# Substitutions in a minibinder for FAD synthase

The starting design is a 67-residue, three-helix minibinder that rests its first and third helices and its C-terminal tail against the target, FAD synthase.

Target sequence: MRRVIAQGTFDILHPGHVHYLSDAASLGDELHVIIARGENVTHKPKPILDGRQRRDMVAALDVVDEAHLGHVEDIFVPIEEIDPDVIVLGYDQHHDEDGIKAALDARGIDCEVTRATPRELRHDDELLSTGRIIDRIVERRC

Starting binder sequence: SMSVREQLEEFLRALKRNAEARGGFSERVARLQAEAERFLAEGTEAQQRDVLKKVANFIFLLAAEDQ

Folding the sequences together gives this model.
């Protein structure tokens, strides 16, 4: 049994999220997704949607086996409970894979760290970020 | 394997890399960084382990915020 963890906020879902989770699922037998709690978001605006709703939406995706709200203080609590073989980071070039691996090693978690493939636009009108979706909503409804 | 002190040094370097990639950090994170540096210099091993968990937790949360 090969278990994979993906993680994120997953506020307003978009095809970039689906691609990331599909890539992660392809690396193992079970995909577990950890949903960041809104109170733990530090360098972006707080998510629009409640964490339980975001978890439920992610859990409904076909490629997702389980979705979990993150811990209020220690994100490693759910990681240790899941006991993953692989943690998959998003494609973004600024992820600190070395820092993530060091944190896992410090906790005695024997786990590979890898990165999902990029998701390219398939047509000009596609929106691949929550921020762009919010902008479109404001533009059309406000 | 790496000592607690060595791990904390590595995580502080990781914080710096993350700040550069994201254009800086909030005041809350700057305080965490200062606490970690102080405990490196003069903290007990228990204090170093505690702040190591906080820094590692924050690095992981930053990765999650990108999704």
């Amino acid at each position: 049994m090969r278990r994979v963890i993906a993680q994120g906020t997953f506020d307003i879902l978009h095809p970039g999220h689906v691609h990331y989770l599909s890539d992660a699922a392809s690396l193992g037998d079970e995909l577990h997704v950890i949903i960041a709690r809104g109170e733990n978001v530090t360098h972006k605006p707080k998510p629009i949607l409640d964490g339980r709703q975001r978890r439920d939406m992610v859990a409904a995706l076909d490629v997702v086996d389980e979705a979990h709200l993150g811990h209020v203080e220690d994100i490693f609590v759910p990681i240790e409970e899941i006991d993953p073989d692989v943690i998959v980071l998003g494609y973004d070039q600024h992820h600190d894979e070395d820092g993530i691996k060091a944190a896992l090693d410090a906790r005695g978690i024997d786990c590979e760290v890898t990165r999902a493939t990029p998701r390219e636009l398939r047509h000009d009108d596609e929106l691949l970020s929550t921020g762009r979706i919010i902008d479109r909503i404001v533009e059309r409804r406000c | 394997s790496m000592s607690v002190r060595e791990q904390l040094e590595e995580f502080l370097r990781a914080l710096k890399r993350n700040a550069e990639a994201r254009g800086g950090f909030s005041e809350r994170v700057a305080r965490l960084q200062a606490e970690a540096e102080r405990f490196l210099a003069e903290g007990t091993e228990a204090q170093q382990r505690d702040v190591l968990k906080k820094v590692a937790n924050f690095i992981f949360l930053l990765a999650a915020e990108d999704q």

On helix 3, the binder's F60 sits among the target's hydrophobic I75, F76, I79 and I100. Helix 1 runs past target D96, A103 and A106, while the tail reaches target F10, H17 and Y20. Target residues are labelled as such throughout, and all others are the binder's. All structures and outcomes come from comparing computed models, not from measurement.

## Round 1

Problem: What happens when F60W and L61S are made together on helix 3?

Solution: Predicted affinity holds steady. Tryptophan keeps the contacts with target I75, I79 and I100, trading target F76 for I87, while serine largely gives up leucine's contact with target N40. The starting design remains the baseline.

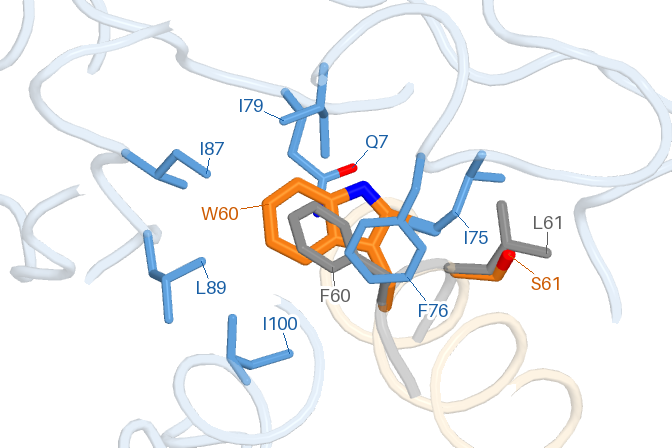
F60W and L61S, old side chains gray and new ones orange, with target I75, F76, I87 and I100 in blue. Here and below, any dashes link polar atoms that lie close in one sampled model; the text goes by what most predictions agree on, which may be fewer bonds.

## Round 2

Problem: How does R22L on helix 1 fare with Q67M in the tail?

Solution: The pair ties with the baseline in silico and is set aside. Leucine lies against target H43 as arginine did. Methionine adds contact with target G90 and retains the hydrogen bonds to target F10 and H17, which use its backbone.

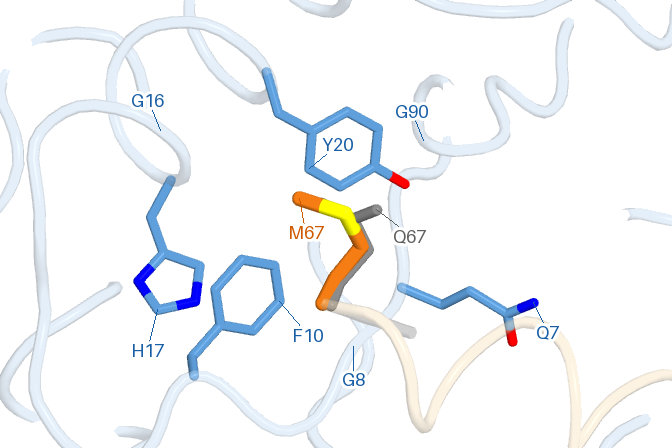
Q67M beside target F10, H17, Y20 and G90.

## Round 3

Problem: What does A56Y do on helix 3?

Solution: It is predicted to bind worse and is dropped. Alanine fits against target F76 and A103, whereas the variant cannot be placed reliably. The gap may be too narrow for a tyrosine ring.

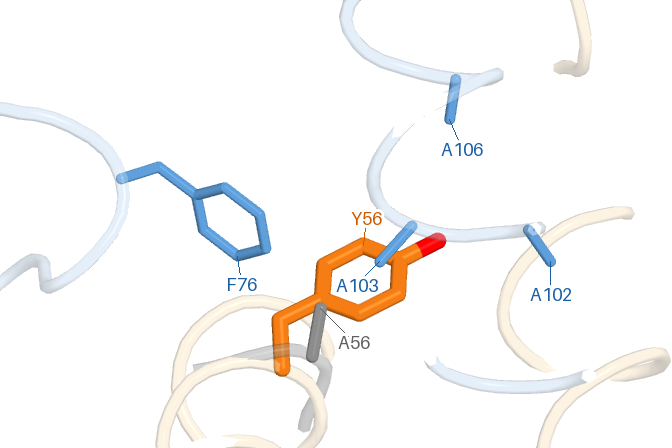
A56Y with target F76, A102, A103 and A106.

## Round 4

Problem: How does F60Y compare with the baseline?

Solution: It comes out level in the prediction and is not kept. Tyrosine has the same hydrophobic neighbours as phenylalanine, and its side chain hydrogen-bonds to target Q7. The pocket appears to accept several aromatic rings.

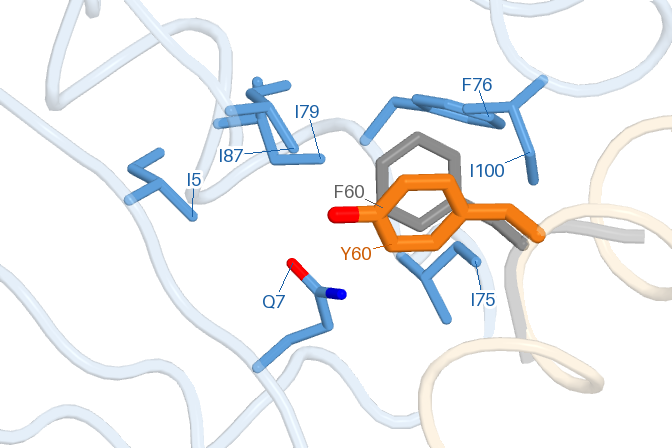
F60Y among target Q7, I75, F76, I79 and I100.

## Round 5

Problem: What follows from Q67S at the tail's tip?

Solution: Predicted binding is about the same, so the baseline stands. Serine loses the hydrogen bonds to target F10 and H17. The binder shifts, bringing I59 against target I100 and A63 against target L89, which may compensate.

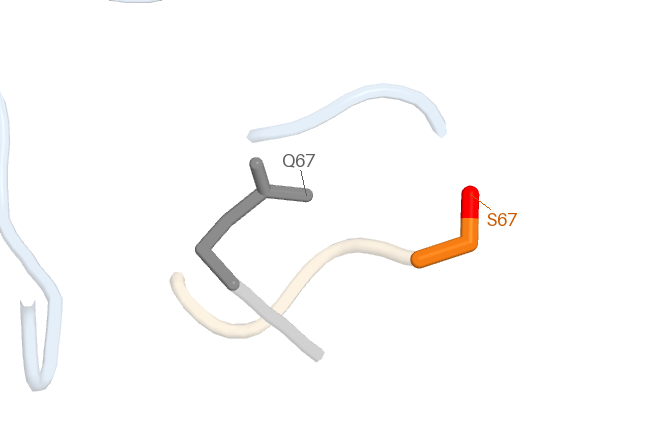
Q67S, with the old binder overlaid on the new pose.

## Round 6

Problem: What is the effect of A56S?

Solution: It matches the baseline in silico and is left out. Serine only grazes target F76 and loses target A103. Set beside A56Y, this suggests that small size matters more here than polarity.

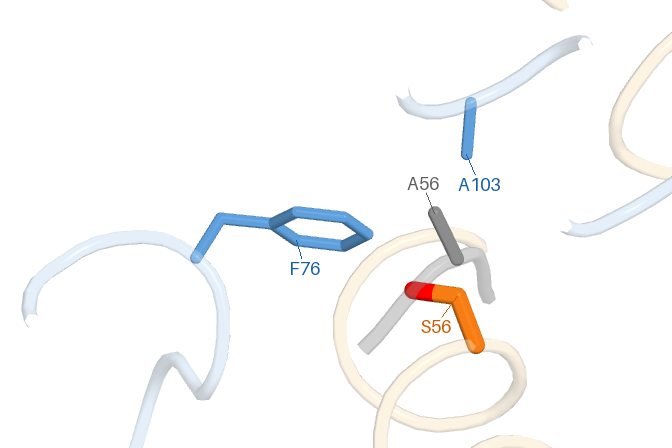
A56S near target F76 and A103.

## Round 7

Problem: Where do R22N and Q67E leave the design?

Solution: Predicted affinity is essentially unchanged, and neither is kept. Asparagine lets go of target H43. The binder shifts, and the backbone of E67 bonds to target T130 instead of target F10. The tail seems to have several comparable resting places.

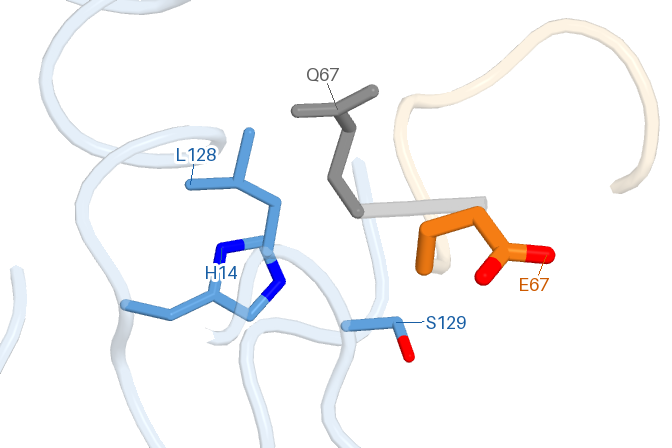
Q67E near target H14, L128 and S129, with the old binder overlaid on the new pose.

## Round 8

Problem: What does I59F change on helix 3?

Solution: The prediction is a draw, so I59 stays. Phenylalanine presses on target I100, which isoleucine only brushes, but the added hydrophobic contact brings no clear advantage.

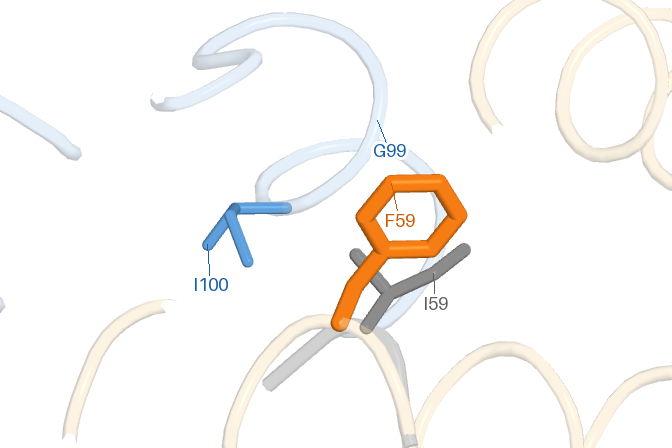
I59F beside target G99 and I100.

## Round 9

Problem: How does N18A on helix 1 fare?

Solution: It far outperforms the baseline in silico and is carried forward. Alanine gives up asparagine's hydrogen bond to target D96 and makes no lasting contact itself. The binder resettles, with S1 against target R107 and M2 bonded backbone to backbone with target A106. The old bond may have held helix 1 in a less favorable position.

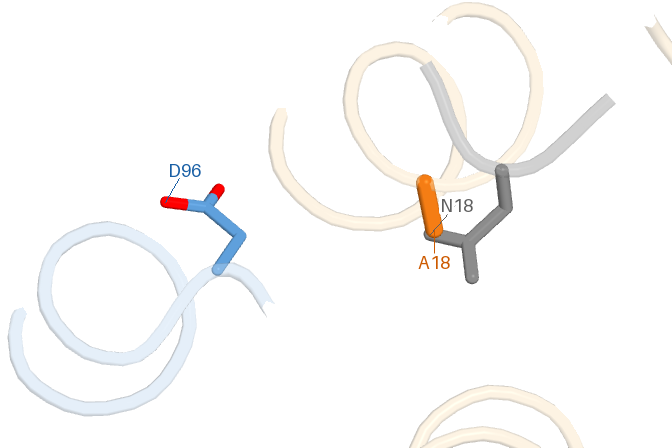
N18A with target D96.

## Round 10

Problem: What do F11V and A14V do together on helix 1?

Solution: Predicted affinity falls, and the pair is dropped. V11 keeps target A103 but loses the aromatic contact with target F76. V14 meets target D96 and G99 more fully than alanine, while the binder shifts and its N-terminal contacts disappear. This round alone cannot separate the two effects.

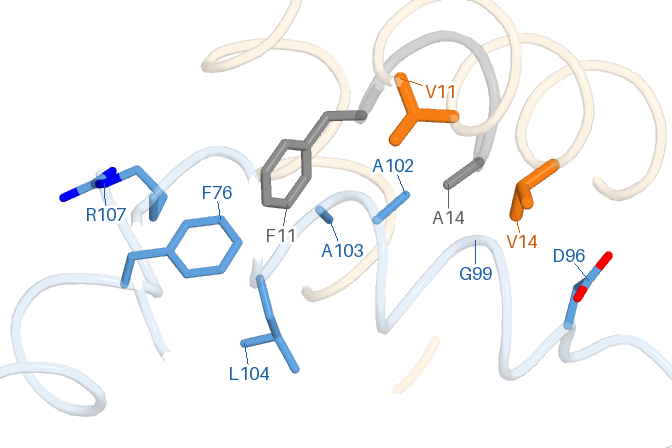
F11V and A14V with target F76, D96, G99 and A103.

## Round 11

Problem: What comes of pairing A21Q on helix 1 with F60V?

Solution: The pair comes out far behind in the prediction and is discarded. In the baseline, A21 touches target H94 and F60 fills the hydrophobic pocket, but the variant has no dependable placement. Valine may be too small for that pocket, though glutamine could also contribute.

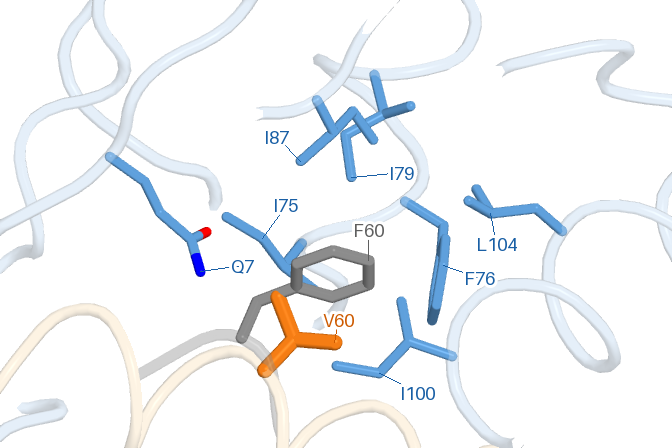
F60V among target I75, I79, I87, I100 and L104.

## Round 12

Problem: What does A14V do alone?

Solution: Predicted affinity rises sharply, and A14V joins N18A in the baseline. Where alanine skims target D96 and G99, valine nestles against target G99 and I100, plausibly filling the space beside the glycine. This points to F11V as the liability in round 10.

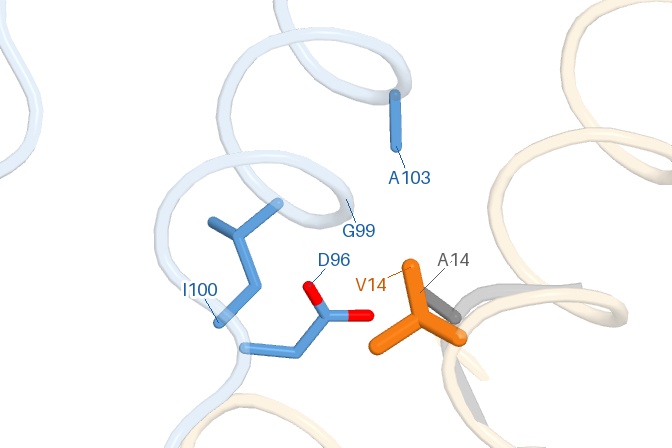
A14V beside target D96, G99, I100 and A103.

## Round 13

Problem: How do F58M and F60I on helix 3 compare with the baseline?

Solution: They underperform in silico and are not kept. Methionine loses phenylalanine's contact with target H43. Isoleucine picks up target F76 but misses target I79, I87 and L104, and the binder shifts. Reaching across the pocket may require a ring, although neither substitution is tested alone.

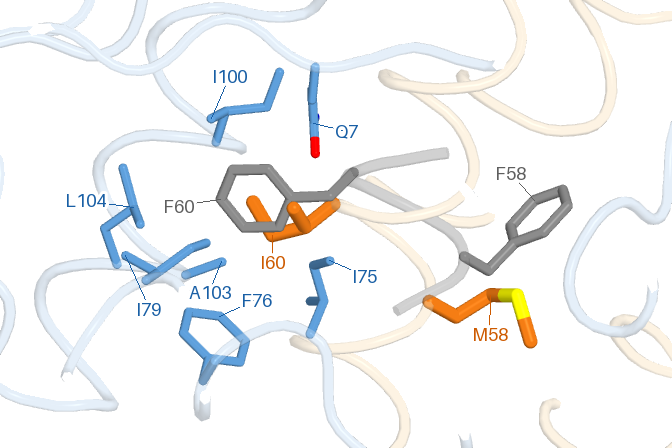
F60I and F58M, with target I75, F76, I79, I100 and L104.

## Round 14

Problem: What happens with M2R at the N-terminus and K53R on helix 3?

Solution: The design is predicted to bind far worse, so the baseline holds. R2 loses methionine's packing and backbone bond with target A106, and the binder moves. R53 keeps lysine's charge but not its salt bridge to target D74. Either loss could matter.

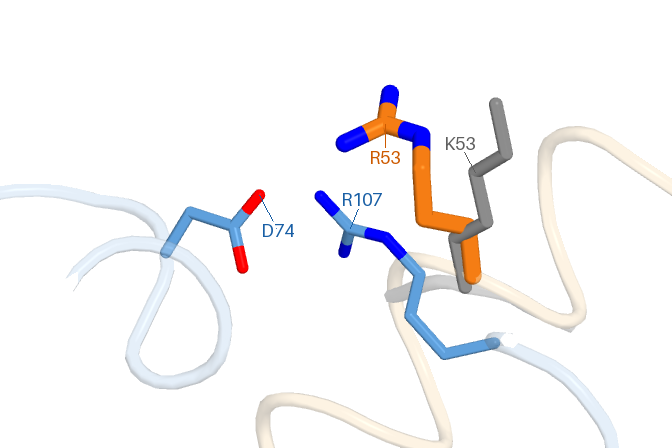
K53R near target D74 and R107, with the old binder overlaid on the new pose.

## Round 15

Problem: What do A64T and E65S do where helix 3 meets the tail?

Solution: They come out ahead in the prediction, and both enter the baseline. Threonine, with its hydroxyl and methyl groups, adds a hydrogen bond to target Q7 and contact with target L89. Serine trades glutamate's contacts with target Q7 and Y20 for a backbone bond to target K44. Nearby, D66 engages target G90 and Y91. The credit belongs to the pair.

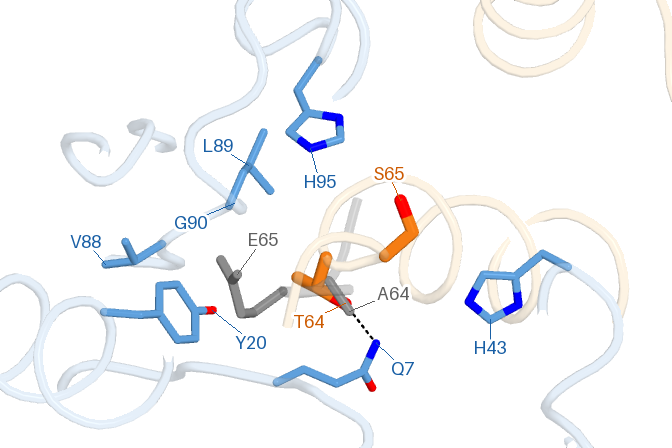
A64T and E65S with target Q7, Y20, L89 and G90.

## Round 16

Problem: How does the combination of F11I and Q67I fare?

Solution: Predicted affinity falls steeply, and both are dropped. I11 loses target F76, and the N-terminus leaves target A106 and R107. I67 keeps most of glutamine's contacts, apart from a backbone bond to target T9. Given F11V, the missing ring is the likelier cause, though it is not isolated here.

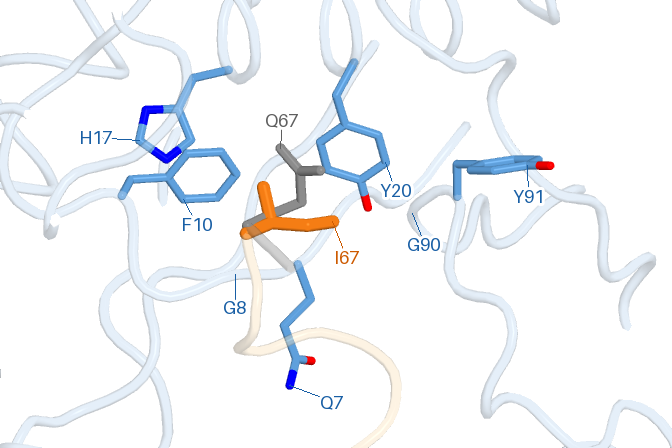
Q67I beside target F10, H17, Y20 and G90.

## Round 17

Problem: What is the effect of V14R?

Solution: It underperforms by a wide margin in silico, so valine stays. Arginine forms a salt bridge with target D96 but loses target I100, and the N-terminal contacts go too. Compact hydrophobic packing appears to suit this spot more than charge pairing does.

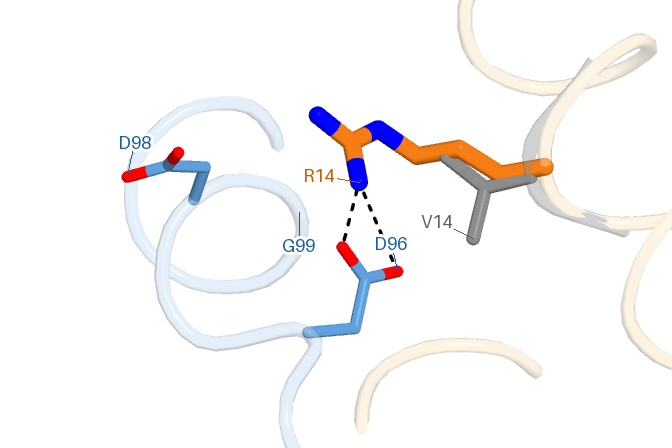
V14R near target D96, D98 and G99, with the old binder overlaid on the new pose.

## Round 18

Problem: Where do L52W and A63Y on helix 3 leave the design?

Solution: It lands far behind in the prediction, and neither is kept. In the baseline, L52 lies at the interface's edge, while A63 tucks against target L89 and bonds through its backbone to target G90 and H95. Crowding by the large rings is plausible, but there is no reliable model of the complex to show it.

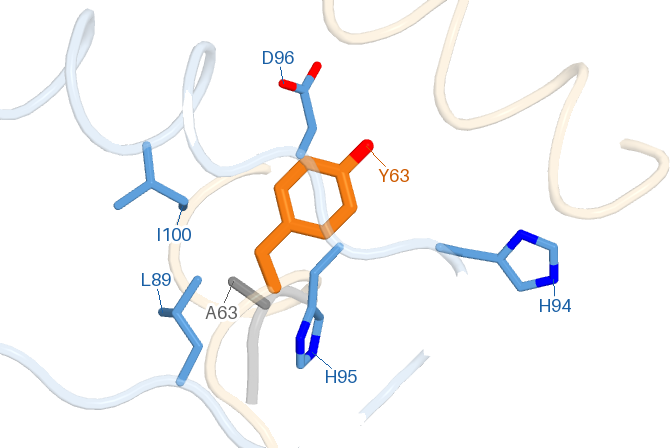
A63Y with target L89, H94, H95 and I100.

## Round 19

Problem: What does D66A do in the tail?

Solution: It is predicted to bind worse and is set aside. Aspartate hydrogen-bonds to target H95 and the backbone of target Y91 and D92. Alanine loses these bonds, and Q67 releases target T9 and F10, suggesting that the carboxylate positions the tail.

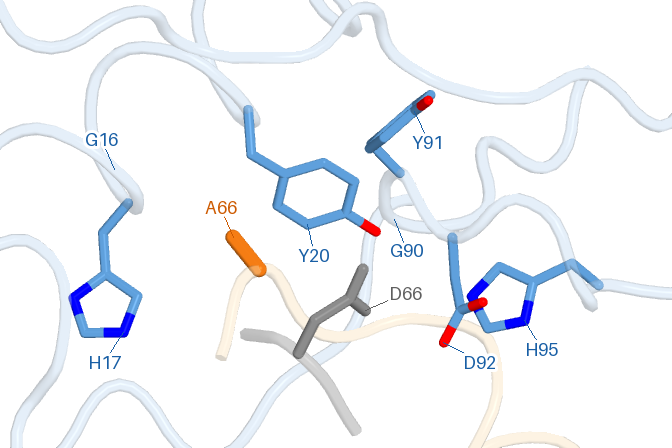
D66A with target H17, Y91, D92 and H95.

## What this target wants from a binder

The best design in the series carries A14V, N18A, A64T and E65S, and is predicted to bind far better than the start.

Final binder sequence: SMSVREQLEEFLRVLKRAAEARGGFSERVARLQAEAERFLAEGTEAQQRDVLKKVANFIFLLATSDQ

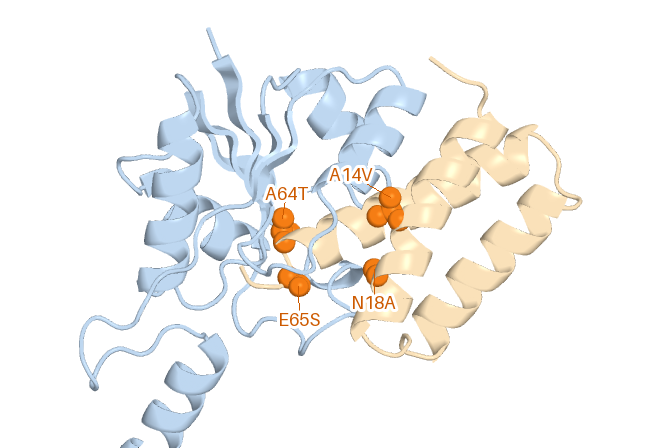
The final complex, with the target pale blue, the binder pale orange and the side chains that differ from the start as orange spheres.

The predictions favor two aromatic anchors: position 60 in the pocket of target I75, I79, I87, I100 and L104, and F11 against target F76. On helix 1 they prefer a compact valine at 14 and alanine over asparagine at 18. N-terminal contact with target A106 and R107 accompanies the leading designs, as does the salt bridge from K53 to target D74. Toward the tail, they favor T64 with S65 and a hydrogen-bonding aspartate at 66. Position 67 bonds mainly through its backbone and appears more tolerant.

The models argue against a bulky ring at 56 and arginine at 14. Paired substitutions also caution against smaller aliphatic residues at 11 or 60, and against large rings at 52 and 63 together. Along helix 1, a close fit appears to count for more than an extra polar bond to target D96.